Biochemist: The target is Transcription regulator PadR N-terminal domain-containing protein.

Target sequence: MHSQMLKGVLEGCILYIISQEEVYGYELSTKLNKYGFTFVSEGSIYPLLLRMQKEKLIEGTLKASSLGPKRKYYHVTDKGLEQLEEFKKSWGMVSTTVNNLLQGE

Starting binder: SREEAREDVEMLEEGLRFARASLRRLQRRAARRDSPEVQRKIQAEKDDIARLERLLAEARRLA

Structural biologist: Every structure and binding effect here is computed rather than measured.

Biochemist: The first binder mutant is Asp8→Asn/Arg25→Lys. Asp8 rests on target Leu50 and forms a salt bridge with Lys54, while the binder's Arg25 grazes target Glu42. What happens?

Structural biologist: The pair is predicted to impair binding, so the starting design remains the reference, the best so far and the base for each mutation. Asn8 keeps target Leu50 but trades the salt bridge for a hydrogen bond to Gln53, and binder Lys25 has no lasting contact. The lost charge pair may matter, though neither mutation is isolated.

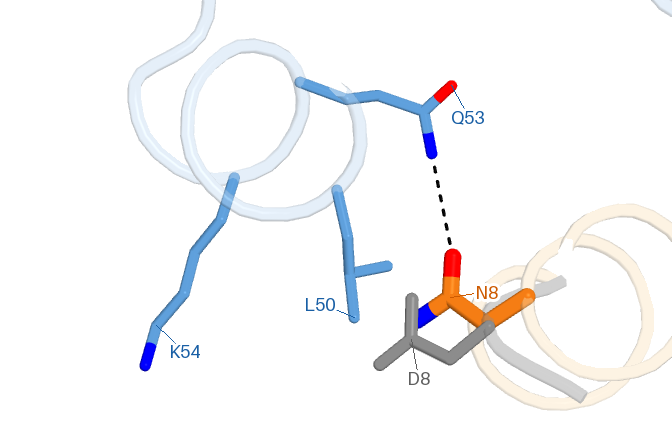
Asp8→Asn, with the old side chain gray, the new one orange, and target Leu50, Gln53 and Lys54 blue. Dashes in these pictures mark polar contacts in a single prediction; a bond that most other predictions lack is treated as absent in the text.

Biochemist: What about Phe18→Met/Leu55→Pro? Phe18, in the first helix, lies against target Tyr24, Tyr26, Glu42 and Arg71; Leu55, in the binder's second helix, meets target Pro47.

Structural biologist: This is predicted to impair binding, and the reference stands. No reliable pose emerges to show the new contacts. Proline may disrupt the helix, but its effect can't be separated from methionine's.

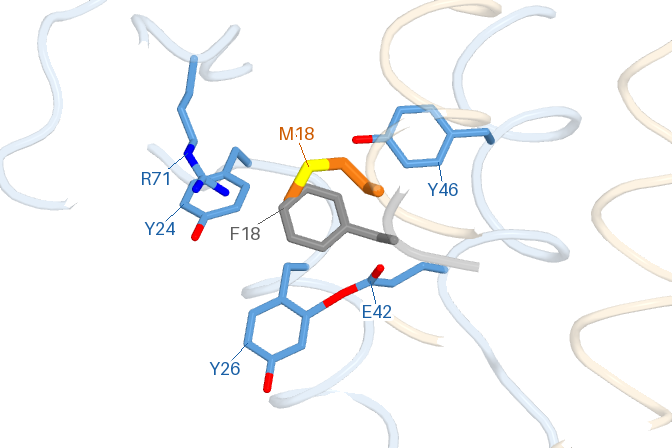
Phe18→Met beside target Tyr24, Tyr26, Glu42 and Arg71.

Biochemist: Glu45, on the binder's second helix, sits near the like charge of target Glu42. How does Glu45→Gln fare?

Structural biologist: It is predicted to improve binding and becomes the reference. Gln45 hydrogen-bonds to target Ser41. The neutral amide probably relieves repulsion while still suiting a polar surface.

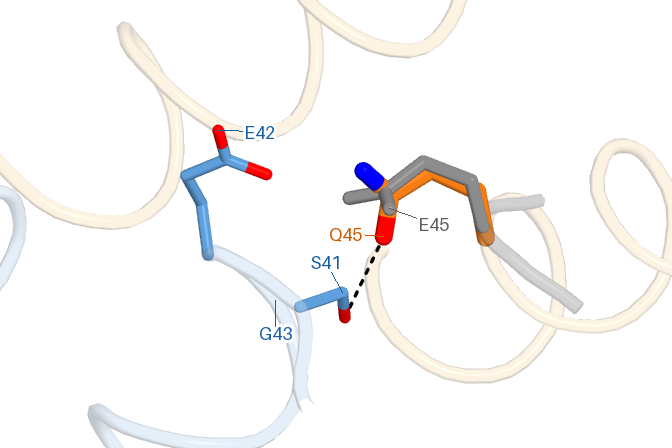
Glu45→Gln with target Ser41, Glu42 and Gly43.

Biochemist: And Phe18→Asp? In this reference, the ring contacts target Tyr24, Tyr26 and Glu42.

Structural biologist: That mutation is carried forward too, as it is predicted to improve binding. Asp18 touches target Glu42, hydrogen-bonds to Tyr46 and forms a salt bridge with Arg71. Binder Glu14 also pairs with that arginine, and binder Glu7 gains a backbone hydrogen bond to target Lys72. This polar network seems to outweigh the lost aromatic packing.

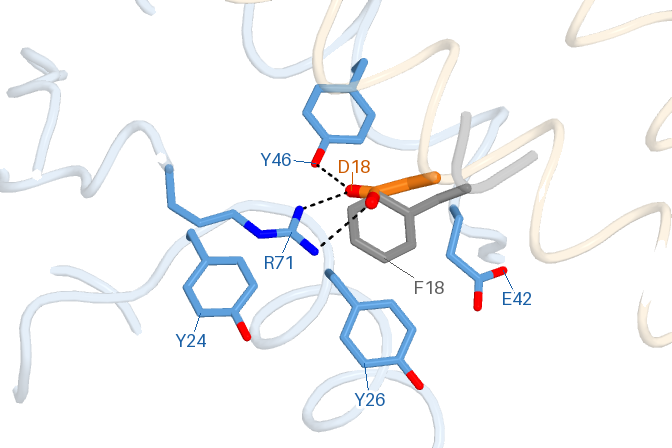
Phe18→Asp among target Tyr24, Tyr26, Glu42, Tyr46 and Arg71.

Biochemist: Gln45 now hydrogen-bonds to the backbone of target Gly43. What does Gln45→Trp do?

Structural biologist: It is predicted to impair binding, so glutamine stays. Trp45 leans on target Ser41. Binder Asp18 gains target Tyr26, but the binder's Ser22 and Arg25 lose target Glu42, and its Glu14 loses packing against target Tyr46. The bulky ring may unsettle the surrounding fit.

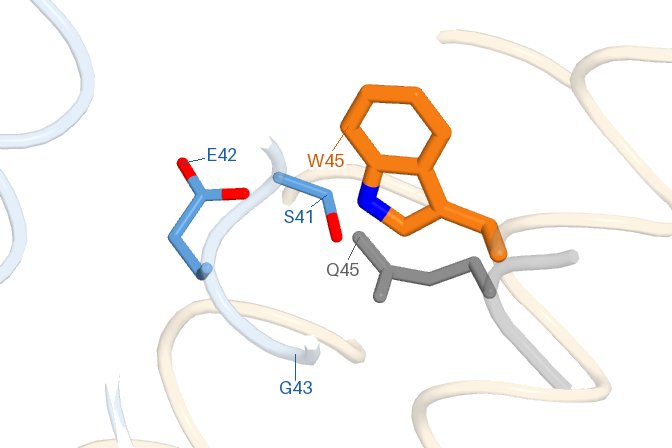
Gln45→Trp near target Ser41, Glu42 and Gly43.

Biochemist: Binder Glu37 has no persistent partner on the target. Does Glu37→Arg matter?

Structural biologist: Predicted binding is about the same, and the reference is kept. Arg37 finds no partner either, which probably explains why the charge reversal is tolerated.

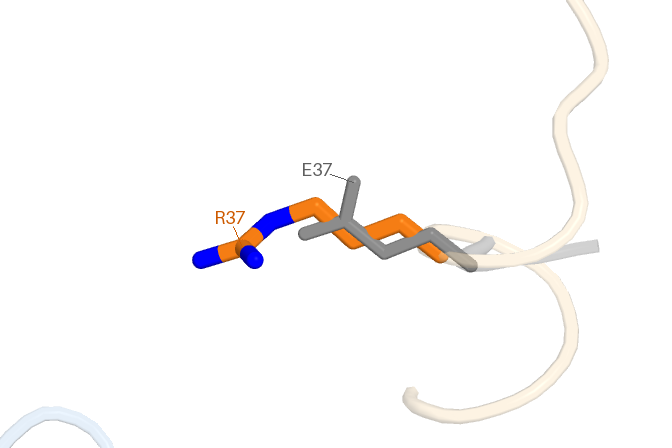
Glu37→Arg, with no target residue close enough to draw.

Biochemist: Next is Glu14→Arg/Asp48→Tyr. Glu14 engages target Tyr46, Arg71 and the Lys72 backbone; binder Asp48 hydrogen-bonds to target Ser41 and lies against Gly43 and Ser44.

Structural biologist: Together they are predicted to impair binding severely, and neither is kept. The mutant can't be placed with confidence. Arg14 might repel target Arg71, and tyrosine might crowd the surface around target Gly43; either or both could be responsible.

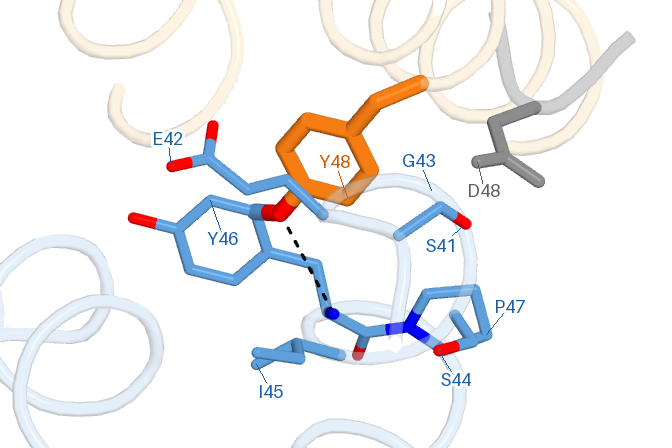
Asp48→Tyr with target Ser41 through Pro47.

Biochemist: How about Gln45→Trp/Asp48→Gly? The glutamine bonds to the target's Gly43 backbone, and the aspartate contacts its Ser41, Gly43 and Ser44.

Structural biologist: This combination is predicted to improve binding and is the new reference. Trp45 spreads over target Phe39, Val40 and Ser41 and hydrogen-bonds to Glu42, while binder Gly48 only skims the surface. Binder Asp18 and Arg25 gain target Tyr26, and binder Lys41 reaches target Thr38, although some contacts with target Gln53, Lys56 and Lys72 go. Since tryptophan alone was unfavorable, removing the Asp48 side chain probably lets the ring settle. Glycine's effect without tryptophan is unknown.

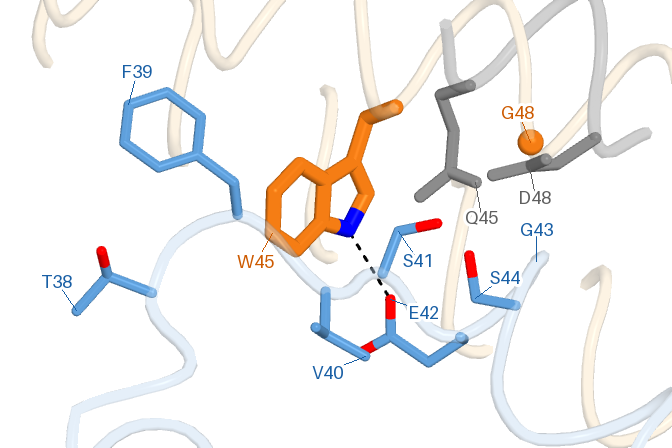
Gln45→Trp/Asp48→Gly along target Thr38 through Ser44.

Biochemist: Binder Met11 nestles against target Leu49, Leu50, Lys72 and Tyr74. What comes of Met11→Asp?

Structural biologist: Aspartate is predicted to improve binding, so it joins the reference. It still contacts target Leu50 and Lys72, and adds a salt bridge to that lysine and a hydrogen bond to Gln53. Satisfying these polar groups apparently repays the lost hydrophobic contact.

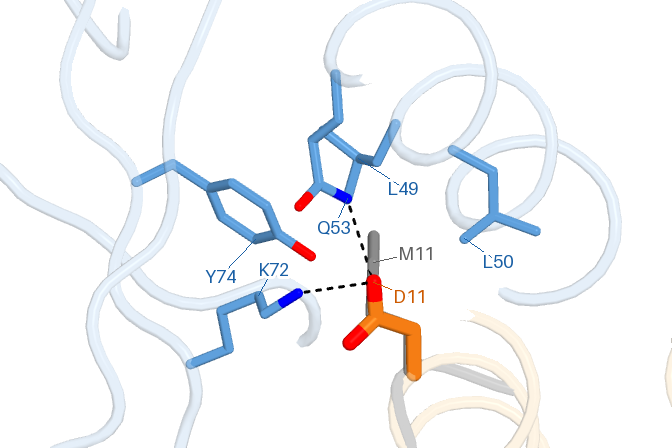
Met11→Asp amid target Leu49, Leu50, Gln53, Lys72 and Tyr74.

Biochemist: And Arg25→Leu, where the arginine hydrogen-bonds to target Tyr26?

Structural biologist: It is predicted to impair binding greatly; arginine stays. Leu25 makes no sustained contact, plausibly because it lacks both the reach and the charged tip.

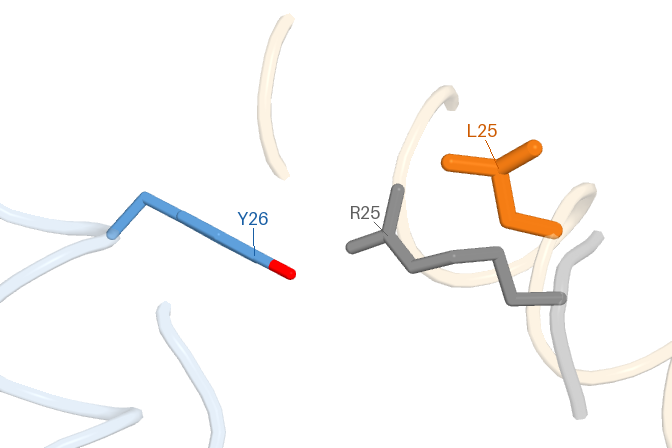
Arg25→Leu beside target Tyr26.

Biochemist: Binder Glu14 hydrogen-bonds to target Tyr46 and the Lys72 backbone, and pairs with Arg71. What of Glu14→Met?

Structural biologist: The reference holds, because this is predicted to impair binding sharply. Met14 rests against target Leu62 and Lys72, and the binder gains packing elsewhere on target Pro69 and Tyr26. That seems poor compensation for the carboxylate's salt bridge and hydrogen bonds.

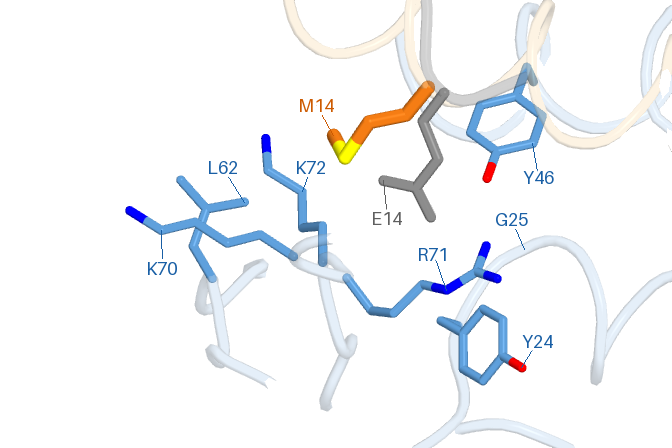
Glu14→Met with target Tyr46, Leu62, Arg71 and Lys72.

Biochemist: Asp11→Phe replaces the residue touching target Leu50, Gln53 and Lys72. How does it compare?

Structural biologist: It is predicted to impair binding and is set aside. The ring contacts target Tyr46, Leu49, Leu50, Lys72 and Tyr74, but aspartate's polar bonds vanish, as does binder Glu14's bond to the target backbone. As with methionine here, broader packing appears less valuable than charge pairing.

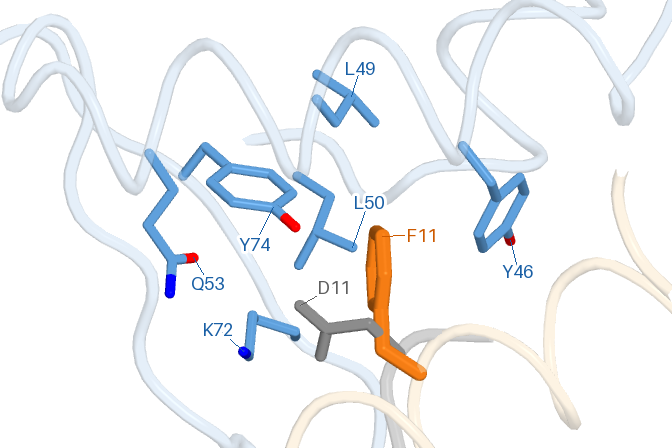
Asp11→Phe among target Tyr46, Leu49, Leu50, Gln53, Lys72 and Tyr74.

Biochemist: What happens with Glu14→Asp, given the glutamate's links to target Tyr46, Arg71 and Lys72?

Structural biologist: It is predicted to impair binding heavily, so Glu14 remains. Asp14 only brushes target Tyr46; binder Asp8 also slips off target Leu50, and binder Lys41 off target Thr38. The charge is unchanged, suggesting that a side chain one methylene shorter can't reach its partners.

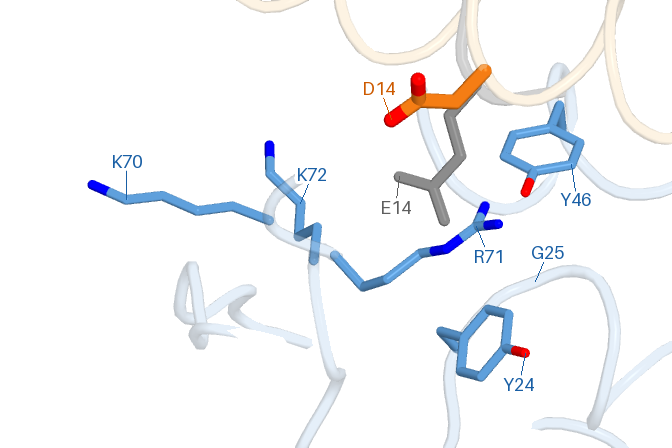
Glu14→Asp near target Tyr46, Arg71 and Lys72.

Biochemist: Binder Glu37 now grazes target Phe39. What does Glu37→Asp change?

Structural biologist: Predicted binding is essentially unchanged, and the reference stays. Asp37 makes the same glancing contact, consistent with a peripheral position.

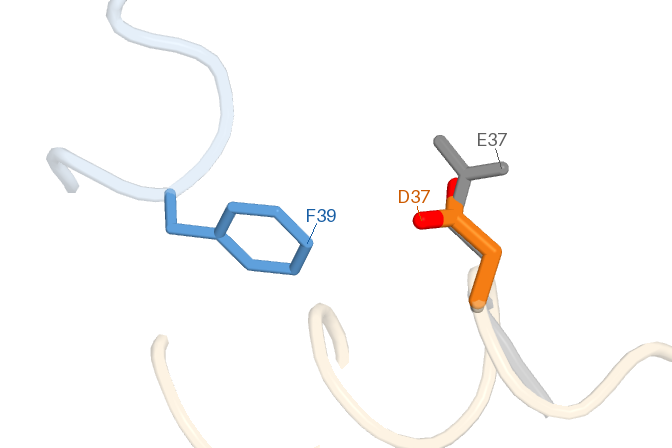
Glu37→Asp beside target Phe39.

Biochemist: And Trp45→Phe? The tryptophan covers target Phe39, Val40 and Ser41 and bonds to Glu42.

Structural biologist: Phenylalanine is predicted to impair binding, leaving tryptophan in place. Phe45 retains only target Ser41. Its smaller ring has no hydrogen-bond donor, so both size and polarity probably count.

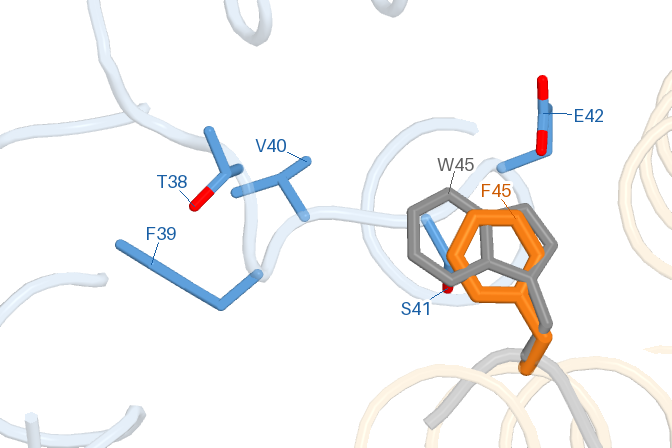
Trp45→Phe along target Thr38 through Glu42.

Biochemist: Consider Gly15→Asn/Leu55→Val. The glycine lightly touches target Glu42 and Tyr46, and the leucine sits on target Pro47.

Structural biologist: This mutant is predicted to impair binding severely and is dropped. The binder adopts a different pose, with its Asn15 bonded to the backbone of target Lys70 and its Val55 against target Glu42 and Tyr46. There may be little room at position 15 in the original pose, but valine could contribute too.

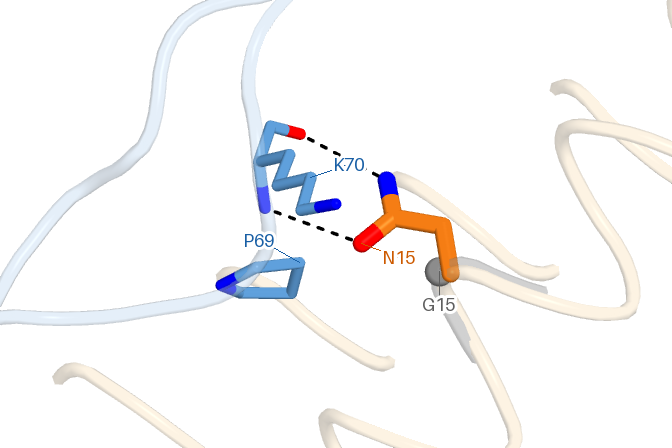
Gly15→Asn near target Pro69 and Lys70, with the old binder laid onto the new pose.

Biochemist: Back to binder Arg25 and its hydrogen bond to target Tyr26: how does Arg25→Lys do alone?

Structural biologist: It is predicted to leave binding much the same, so the reference keeps arginine. Lys25 scarcely reaches target Tyr26. Set beside the leucine result, this suggests that a long, positive side chain matters more than that particular bond.

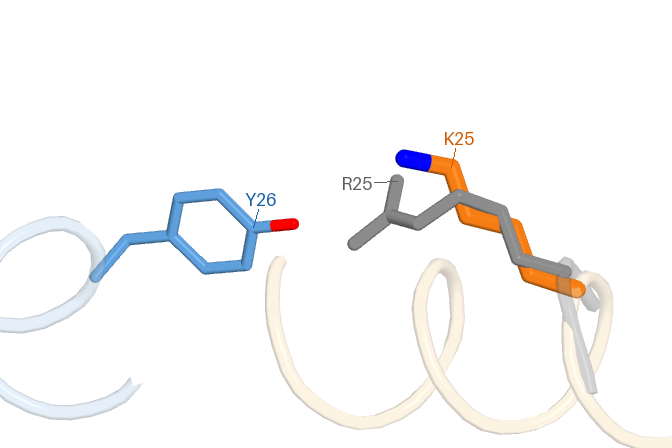
Arg25→Lys with target Tyr26.

Biochemist: Binder Leu52 lies against target Gly43 and Pro47. What about Leu52→Asn?

Structural biologist: That is predicted to impair binding greatly, and leucine is retained. There is no dependable pose to inspect, but a polar amide is probably a poor substitute on this nonpolar patch.

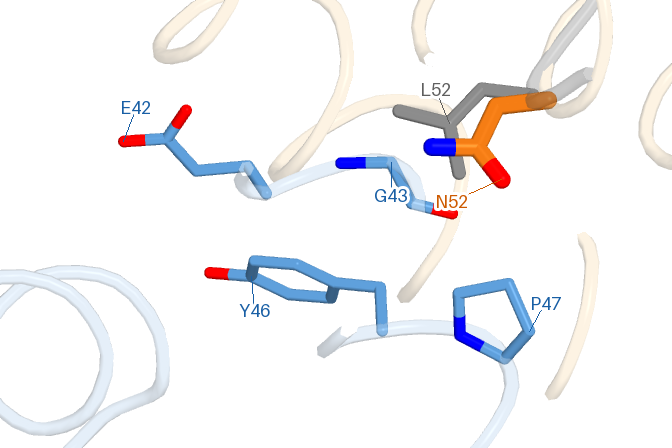
Leu52→Asn laid onto the earlier design's pose, with target Glu42, Gly43, Tyr46 and Pro47.

Biochemist: And Gly48→Thr, where glycine just skims target Ser41 and Gly43?

Structural biologist: Threonine is predicted to impair binding sharply, so glycine stays. Again the pose is uncertain. A branched side chain may block the close approach that binder Trp45 seems to need, as aspartate apparently does.

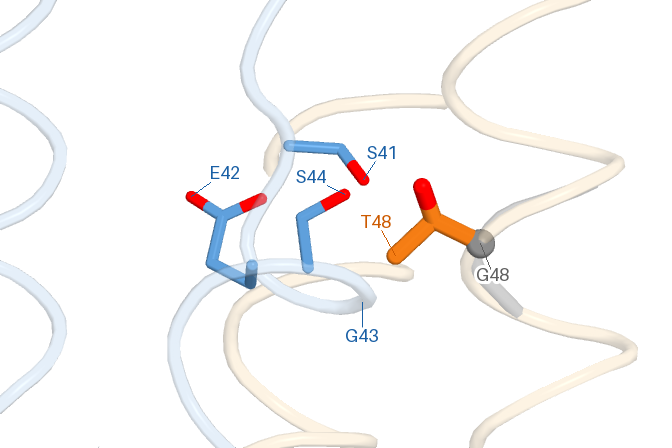
Gly48→Thr laid onto the earlier design's pose, with target Ser41 through Ser44.

Biochemist: Which design is best overall?

Structural biologist: The one carrying Met11→Asp/Phe18→Asp/Glu45→Trp/Asp48→Gly. Together these are predicted to improve binding greatly over the start, with a confidently modelled interface.

Final binder: SREEAREDVEDLEEGLRDARASLRRLQRRAARRDSPEVQRKIQAWKDGIARLERLLAEARRLA

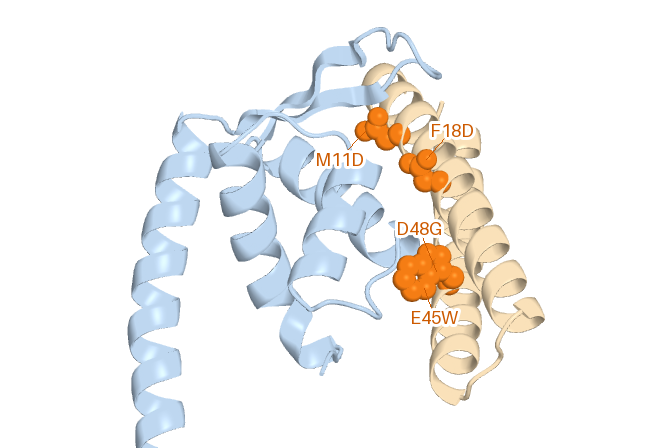
The final complex, with the target pale blue, the binder pale orange, and side chains that differ from the start as orange spheres.

Biochemist: So what does this target want from a binder?

Structural biologist: On the binder's first helix, the predictions favor acidic residues: Asp8 facing target Lys54, Asp11 facing target Lys72 and Gln53, and Glu14 with Asp18 sharing target Tyr46 and Arg71. Position 14 appears to need glutamate's length as well as its charge. Further along, binder Ser22 bonds to target Glu42, and position 25 prefers arginine or lysine.

On the second helix, they favor close packing: Trp45 across target Phe39 to Glu42, together with glycine at binder position 48, and Leu52 on target Pro47. Binder Arg51 and Leu55 also cover that proline, though their individual contributions are unresolved. Position 37 tolerates either charge.

They argue against hydrophobic replacements at binder positions 11, 14 and 25, phenylalanine at 18, an acid or a smaller ring at 45, added bulk at 48, and a polar amide at 52.